# A nanobody against bacterial protein impA

The target is protein impA: MNPPFDIPAVDTKPVSNMYSDKVPAGFPSPAADYAERPLDLNDYCIKKPAATFFVRAQGDSMRGVGIYDNDLLVVDRSLSAAHRRIVIAVVDGEFTVKRLDLSDPDRPVLRAENPEYQDIHLKDGNELQIFGVVRNVIHSTLDV

The starting nanobody, numbered sequentially rather than by an antibody scheme: EVQLVESGGGLVQAGGSLRLSCVASGITIENLLLAWYRQPPGNERDWVATIALDFTDYADSVKGRFTVSRDNAKNTLYLQMNSLEPEDTATYYCWDQLYDIWGQGTLVTVSS

In silico complex, binder last:
Amino acid sequence: MNPPFDIPAVDTKPVSNMYSDKVPAGFPSPAADYAERPLDLNDYCIKKPAATFFVRAQGDSMRGVGIYDNDLLVVDRSLSAAHRRIVIAVVDGEFTVKRLDLSDPDRPVLRAENPEYQDIHLKDGNELQIFGVVRNVIHSTLDV
Amino acid sequence: EVQLVESGGGLVQAGGSLRLSCVASGITIENLLLAWYRQPPGNERDWVATIALDFTDYADSVKGRFTVSRDNAKNTLYLQMNSLEPEDTATYYCWDQLYDIWGQGTLVTVSS
Repeated sequence: MNPPFDIPAVDTKPVSNMYSDKVPAGFPSPAADYAERPLDLNDYCIKKPAATFFVRAQGDSMRGVGIYDNDLLVVDRSLSAAHRRIVIAVVDGEFTVKRLDLSDPDRPVLRAENPEYQDIHLKDGNELQIFGVVRNVIHSTLDV
Repeated sequence: EVQLVESGGGLVQAGGSLRLSCVASGITIENLLLAWYRQPPGNERDWVATIALDFTDYADSVKGRFTVSRDNAKNTLYLQMNSLEPEDTATYYCWDQLYDIWGQGTLVTVSS
């Protein structure tokens, strides 16, 4: 069953009370630095609302950079698909999350960040369709 | 509860046009990755088209003939199908990637 998690619409009201309390490792710190400015998760994750969409990560190919199966990915189409950015791409109709390698701009490679997975090498004749750059990863700890 | 409900399917002659609708409830579709799939009789489900924001992509078999779009005010995804061929006969489904929810499907039959 799909989780009931619902992401608020990007162009609606800015407030979602999904704030988590800041928890420093090892000791409490004065909260004064944060008590004067409320956290709004939409402000943290959504820099260009008209250019932002959301997908679920599938599989473990990006485990090495902290992206796990079923993580929520905040994708931003306003960011350039530059070398080494983590992107949502379509290859042969299948969506994938990979690191974009443009070391050779004529031969892009979509890199897995998991040694058990293969990179995707794009040939001439194949079009690389970049849907956007992954800006944030949100991992739920309650449903695992 | 998130639901997707397709409509607009039917019988149409080859060369004709049809517009499918997929109405979403329980979510706002504006910032979602959405797609159309189709299942021809006796075959597996094939990808047709995808939309995320203003970005779209299409299967080679439908490029130039089909257009995916959405109306955010009506929370509705559309598939405009032109120059229909008998090979386009299938049950068409809309799909939401975030929740992995499928609609019930709408049957399109293209007659010679």

Every structure and every effect on binding here is a computed estimate, plausible but unmeasured.

## CDR2, CDR3 and the target's strands

Trial 1 makes F55V/Q97L/L98M. Judged against the starting design, the variant's predicted hold on the target is far looser. Beforehand, binder Phe55 in CDR2 rests on target Arg77 and Phe131. In CDR3, Gln97 lies against target Val55 and Arg56 and hydrogen-bonds to the Arg56 backbone, while binder Leu98 covers target Phe54, Val55 and Arg56. The variant has no reliable placement on the target, so we cannot read its contacts or blame any one substitution. The starting design remains the incumbent, the best so far.

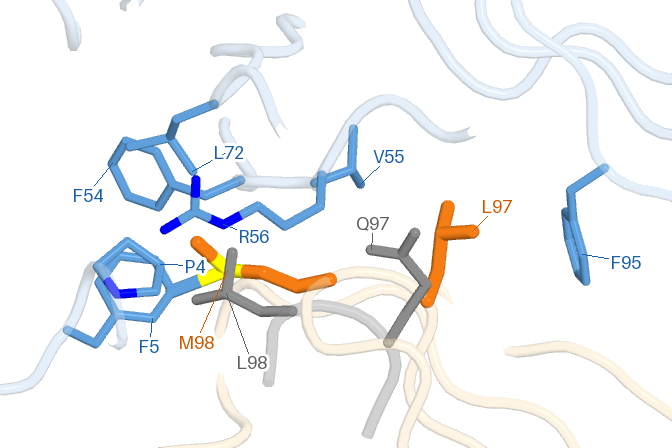
L98M and Q97L near target Phe54, Val55, Arg56 and Phe95, with old side chains gray, new ones orange and target residues blue. The close-ups each come from a single predicted structure, whose polar contacts are dashed; the text goes by what most predictions agree on, which may be fewer bonds.

Trial 2 makes T50Y, under which the interface is predicted to become stronger. Binder Thr50 in CDR2 touches target Phe95 and Phe131. Tyrosine keeps Phe131, trades Phe95 for target Val90 and adds a hydrogen bond to the backbone of target Gly93. It probably suits this spot because its ring can cover hydrophobic strand residues while its hydroxyl reaches the adjoining loop. T50Y is carried forward.

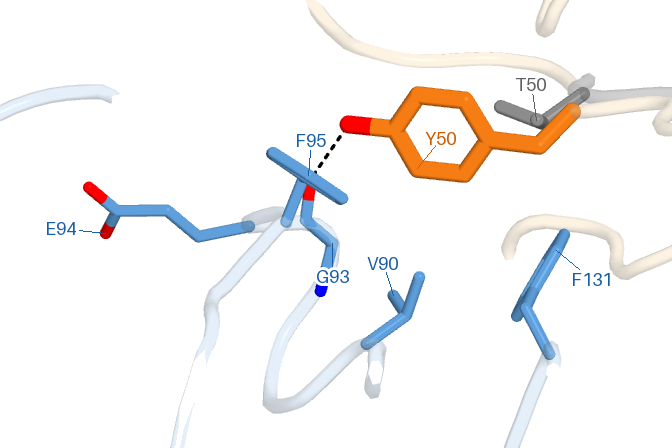
T50Y among target Val90, Gly93, Phe95 and Phe131.

Trial 3 makes Y50T/F55G/Q97E, which the model estimates greatly diminishes binding. These substitutions undo the tyrosine, strip away the binder ring lying on target Arg77 and Phe131, and put a carboxylate where binder Gln97 bonds to the target Arg56 backbone. Unlike glutamine, a charged glutamate side chain cannot donate a hydrogen bond. That may contribute, but no trustworthy complex emerges to check it against. The incumbent stays.

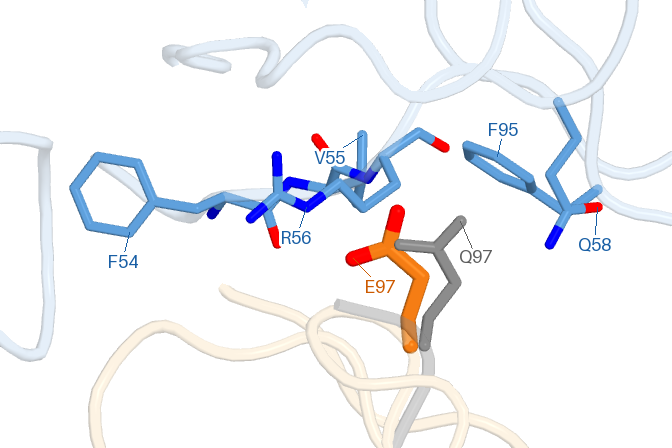
Q97E, overlaid on the earlier design's pose, near target Val55, Arg56 and Phe95.

## CDR1 and its surroundings

Trial 4 makes N31E/L33Q/F55N. Compared with the incumbent, the variant has a much looser modelled grip. Binder Asn31 hydrogen-bonds to the backbone of target Pro49 and Thr52, and both touches target Phe54 and pairs with its main chain. Binder Leu33 sits against target Phe53, Val55 and Phe95. A longer, charged residue might spoil the first arrangement, and a polar amide might suit the second poorly. However, binder Phe55 changes too, and the variant cannot be placed with confidence, so the causes stay entangled. Nothing is kept.

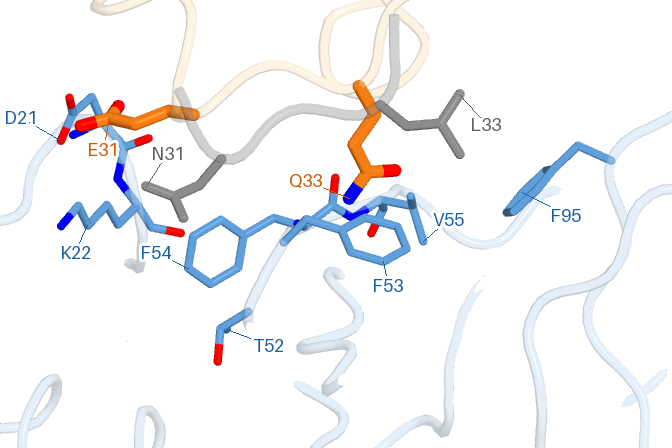
L33Q and N31E, overlaid on the earlier design's pose, near target Thr52, Phe53, Phe54, Val55 and Phe95.

Trial 5 makes T28D, and the interface is expected to become neither stronger nor weaker. Binder Thr28 touches target Ala9 in the starting model but has no consistent partner in the incumbent, and aspartate finds none either. The new charge presumably stays in solvent. Thr28 is retained.

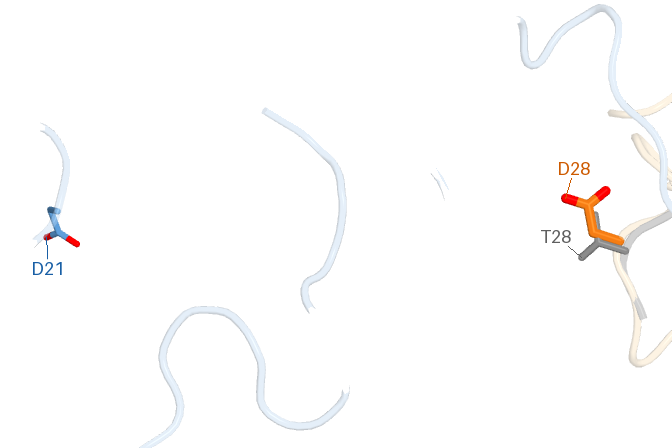
T28D with target Asp21.

## Around target Phe131 and Phe54

Trial 6 makes D57A, which by the model's estimate boosts binding. Binder Asp57 in CDR2 lies against target Gln129 and Phe131, and alanine keeps only the Phe131 contact. A carboxylate pressed against an aromatic ring gives up water for little return, so a small nonpolar group may be cheaper to bury. The gain comes despite the loss of hydrogen bonds from binder Asn31 to target Pro49 and from the binder Leu98 backbone to target Arg56. The incumbent now carries T50Y/D57A.

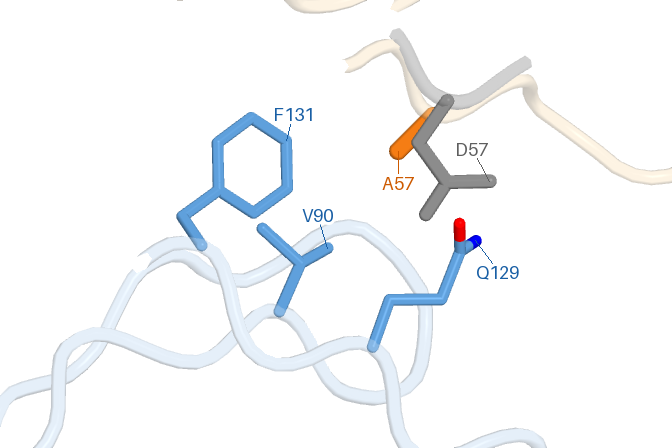
D57A beside target Val90, Gln129 and Phe131.

Trial 7 makes D100N. Set against the incumbent, its computed hold is neither firmer nor looser. This CDR3 position makes no lasting contact with the target as either acid or amide, which may be why removing a charge matters less here than at binder position 57. The incumbent is unchanged.

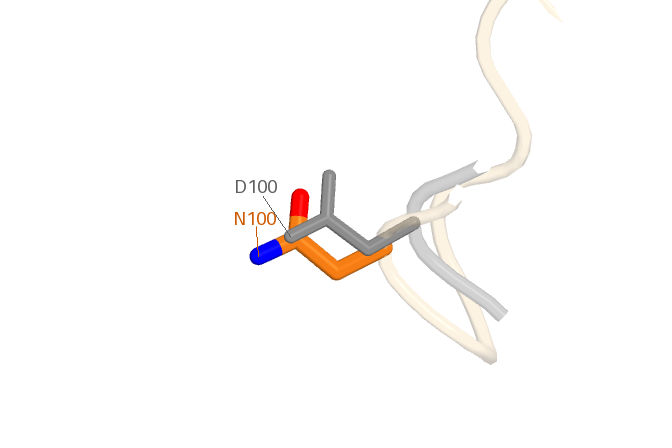
D100N, with no target residue near enough to draw.

Trial 8 makes L53T/D54P/L98I, under which the predicted interface becomes far weaker. Binder Leu53 nestles against target Ala50, Ala51, Thr52, Phe53 and Arg77, while binder Asp54 only grazes Arg77. Threonine offers less hydrophobic surface, proline restricts the CDR2 backbone, and isoleucine reshapes the side chain facing target Phe54, Val55 and Arg56. Any of these could hurt, and the model finds no convincing binding mode to tell them apart. The variant is dropped.

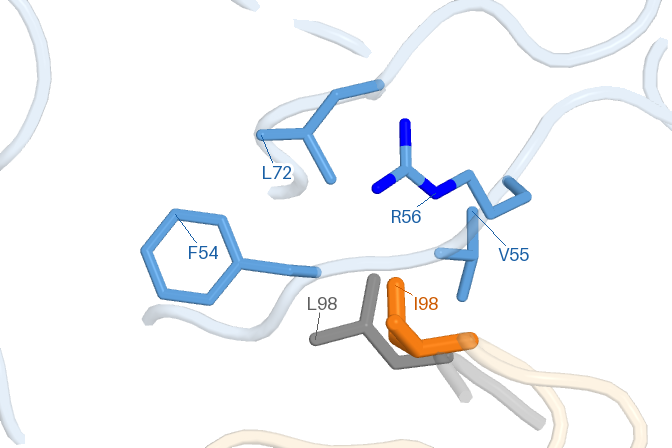
L98I near target Phe54, Val55, Arg56 and Leu72.

Trial 9 makes L32F, and the model estimates that binding diminishes. Binder Leu32 in CDR1 just brushes target Phe53 and Phe54. Phenylalanine makes fuller contact with Phe54, and binder Tyr50 picks up target Phe95, but binder Leu98 loses its contacts with target Phe54 and Val55. The larger ring seems to win its place at the expense of CDR3, so a local gain can be a net loss. Leu32 stays.

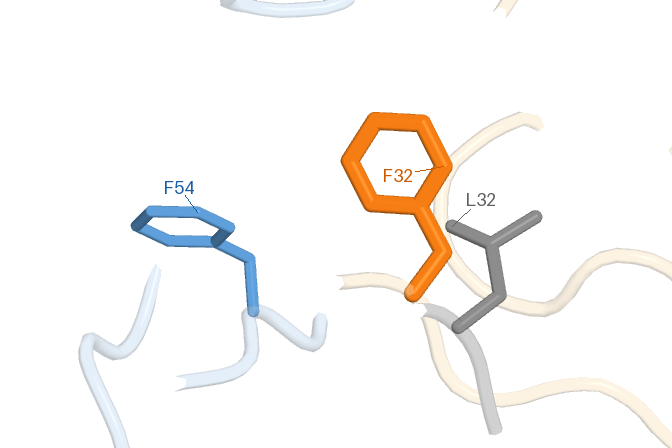
L32F beside target Phe54.

Trial 10 makes T56Q. Relative to the incumbent, the predicted hold is about the same. Threonine and glutamine at this CDR2 position both merely skim target Gln129 and Phe131, so the extra length apparently finds nothing to engage. The substitution is not kept.

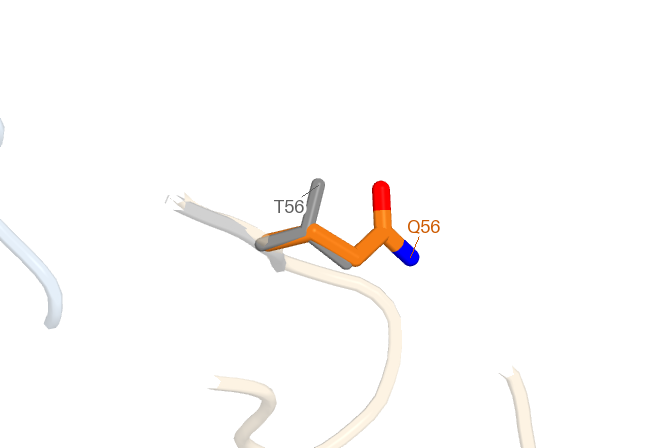
T56Q, with no target residue within drawing distance.

Trial 11 makes Q97Y, and with it the modelled interface becomes much weaker. Binder Gln97 contacts target Val55, Arg56 and Phe95. Tyrosine retains Val55, Phe95 and a hydrogen bond to the Arg56 backbone, but leans on target Gln58 in place of Arg56. The ring may fit awkwardly, though so modest a change in contacts does not explain so large a loss. Gln97 remains.

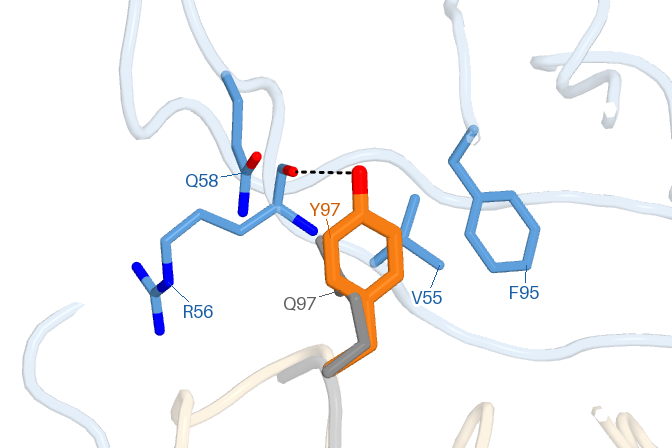
Q97Y among target Val55, Arg56, Gln58 and Phe95.

Trial 12 makes L32W/L33A/Q97L, which the model expects to reduce binding sharply. Tryptophan adds bulk where phenylalanine was already unfavorable. Alanine removes most of the binder side chain that meets target Phe53, Val55 and Phe95, and leucine lacks the amide with which binder Gln97 can bond to the target backbone. All are plausible costs, but none is isolated, and the variant's position on the target is uncertain. The incumbent stands.

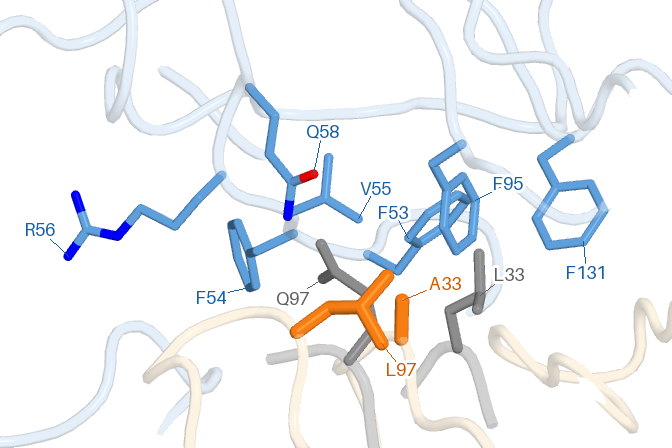
L33A and Q97L near target Phe53, Val55, Arg56 and Phe95.

## The CDR2 turn and the CDR3 tip

Trial 13 makes F55A/T56L/D100N. Judged against the incumbent, the variant's predicted hold is firmer. Binder Phe55 touches target Arg77, Gln129 and Phe131, and the much smaller alanine still reaches Arg77 and Phe131. Binder position 56, previously in glancing contact, now forms a backbone hydrogen bond to target Gln129, while binder Asn100 has no regular partner. Elsewhere, binder Asn31 regains its bond to target Pro49, and binder Leu33 loses target Phe95. Removing the ring may let CDR2 settle closer to the target strand, but this trial cannot apportion the credit. All three substitutions join the incumbent.

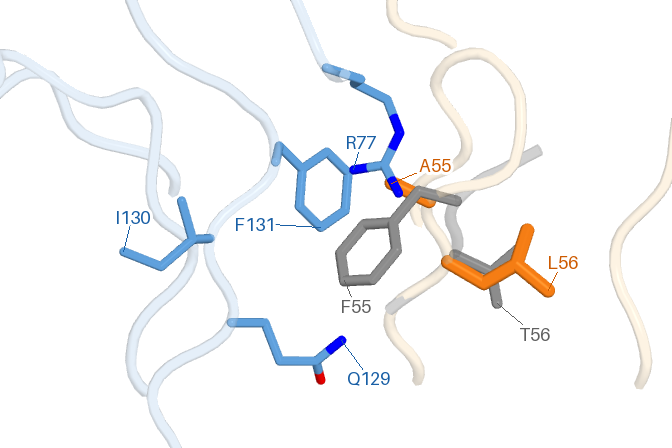
F55A and T56L near target Arg77, Gln129 and Phe131.

Trial 14 makes A52Y, under which the interface is expected to become far weaker. The methyl group of binder Ala52 is tucked against target Phe53 and Phe131, and the tyrosine variant yields no dependable complex. Most likely there is no room for another ring. Tyrosine helps at binder position 50, also beside Phe131, so available space seems to matter as much as matching chemistry. Ala52 is retained.

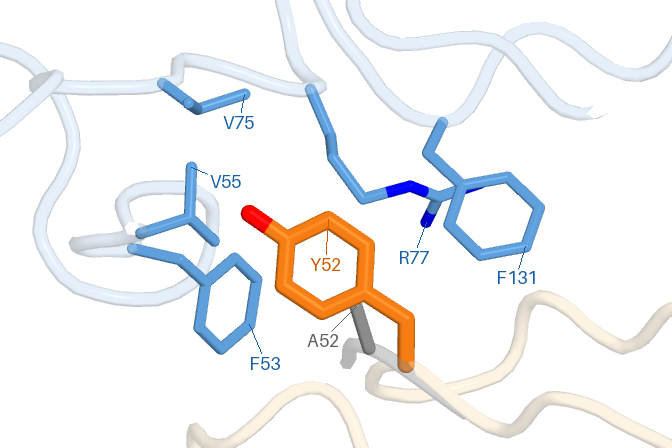
A52Y among target Phe53, Val55, Arg77 and Phe131.

Trial 15 makes L98K, and the model estimates a steep fall in binding. Binder Leu98 lies across target Phe54, Val55 and Arg56, whereas the lysine variant has no well-defined pose. Lysine would bring a positive charge onto a largely nonpolar patch beside an arginine, which is probably costly. Because the substitution comes alone, it shows that this position matters in a way the earlier combinations could not. Leu98 stays.

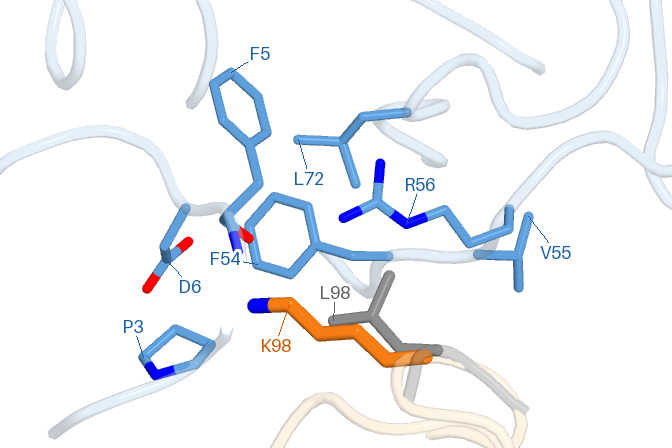
L98K, overlaid on the earlier design's pose, near target Phe54, Val55, Arg56 and Leu72.

Trial 16 makes the reversion L56T. Next to the incumbent, its computed grip is neither tighter nor looser. The backbone hydrogen bond to target Gln129 survives, so it does not need leucine. Since D100N alone also made little difference, F55A becomes the likeliest source of the gain in trial 13, although it has not been tested by itself. The incumbent keeps Leu56.

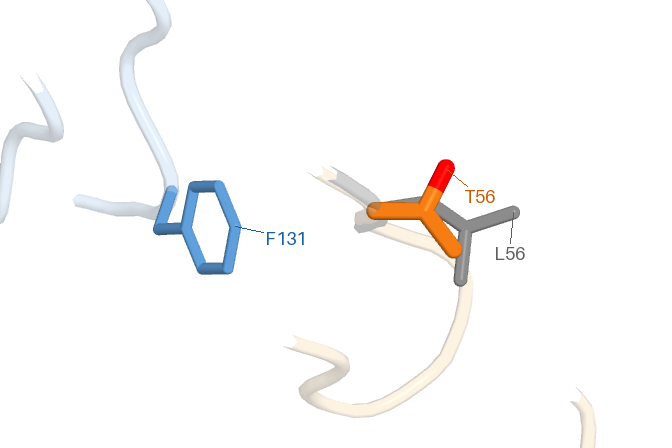
L56T beside target Phe131.

## Near the target's N-terminus

Trial 17 makes I27Y, which leaves the predicted interface about as strong as before. Neither side chain at this CDR1 position stays in touch with the target. Binder Tyr50 gains a contact with target Phe95, without evident benefit. Ile27 is retained.

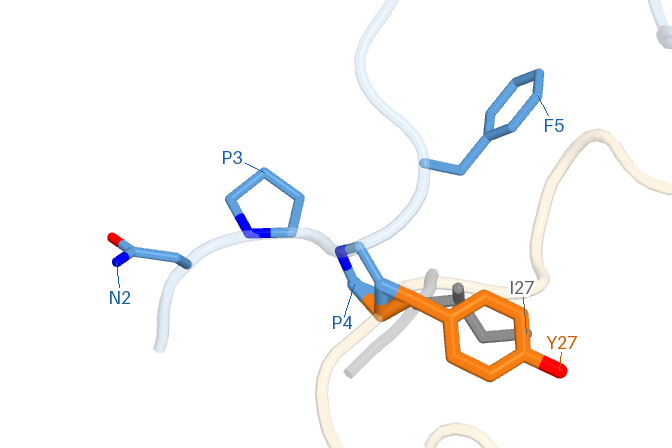
I27Y near target Asn2, Pro3, Pro4 and Phe5.

Trial 18 makes Y99G, which the model estimates leaves binding essentially unchanged. Binder Tyr99 in CDR3 hydrogen-bonds to target Asp6 in the starting model, but it has no persistent contact in the incumbent, and neither does glycine. That probably explains why a whole ring is dispensable right beside the sensitive Leu98. Binder Leu33 gains target Phe95 and Phe131, and binder Tyr50 gains Phe95, a reminder that added contacts need not improve a design. The incumbent stays.

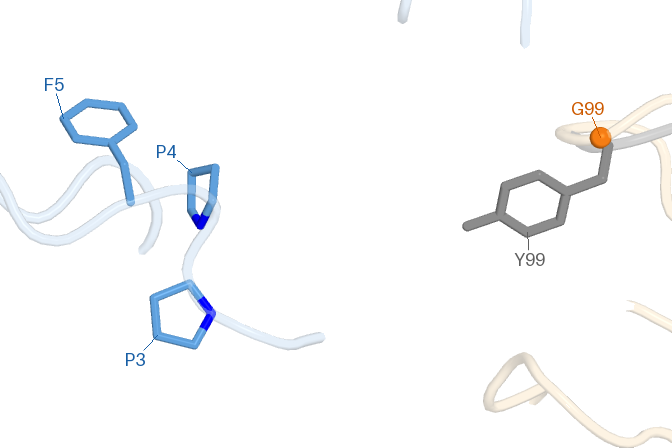
Y99G near target Pro3, Pro4 and Phe5.

## The whole interface

The best design carries T50Y/F55A/T56L/D57A/D100N. It is predicted to bind far better than the starting nanobody, and its interface is modelled with confidence.

Its sequence is: EVQLVESGGGLVQAGGSLRLSCVASGITIENLLLAWYRQPPGNERDWVAYIALDALAYADSVKGRFTVSRDNAKNTLYLQMNSLEPEDTATYYCWDQLYNIWGQGTLVTVSS

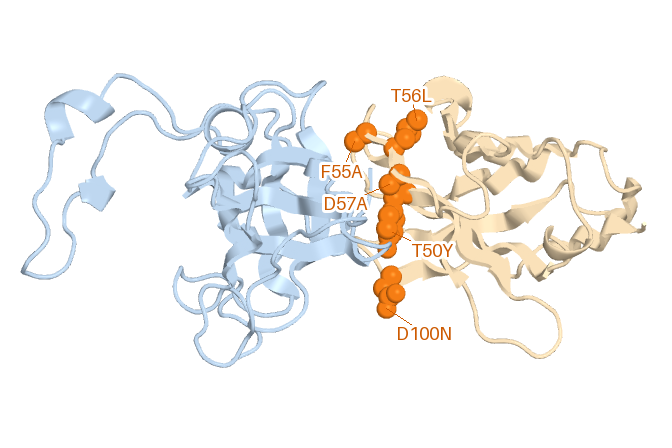
The final complex, with the target pale blue, the binder pale orange and side chains that differ from the start shown as orange spheres.

The predictions favor a binder that covers the target's hydrophobic strand residues, chiefly Phe53, Phe54, Val55, Val90, Phe95 and Phe131, while hydrogen-bonding to nearby backbone. In CDR2, they favor tyrosine at position 50, reaching target Gly93, and small nonpolar side chains at binder positions 52, 57 and probably 55, around target Phe131. Binder position 56 contributes through its backbone and accepts leucine or threonine. In CDR3, they favor glutamine at 97, bonded to the target Arg56 backbone, and a hydrophobic leucine at 98.

Binder Asn31 supplies further hydrogen bonds, Leu33 and Leu53 provide hydrophobic contact, and Asp54 forms a salt bridge with target Arg77. These look worth preserving, though they are changed only in combinations. In the binder's framework, Trp47 touches target Gly93, and Lys63 pairs with target Glu127, which also lies near the like charge of binder Asp60. None of those framework positions is tested.

The predictions argue against aromatic bulk at binder positions 32, 52 and 97, and against charge on the nonpolar surface, as with aspartate at 57 or lysine at 98. They are indifferent to the substitutions tried at 27, 28, 99 and 100, where the binder lacks a stable contact with the target.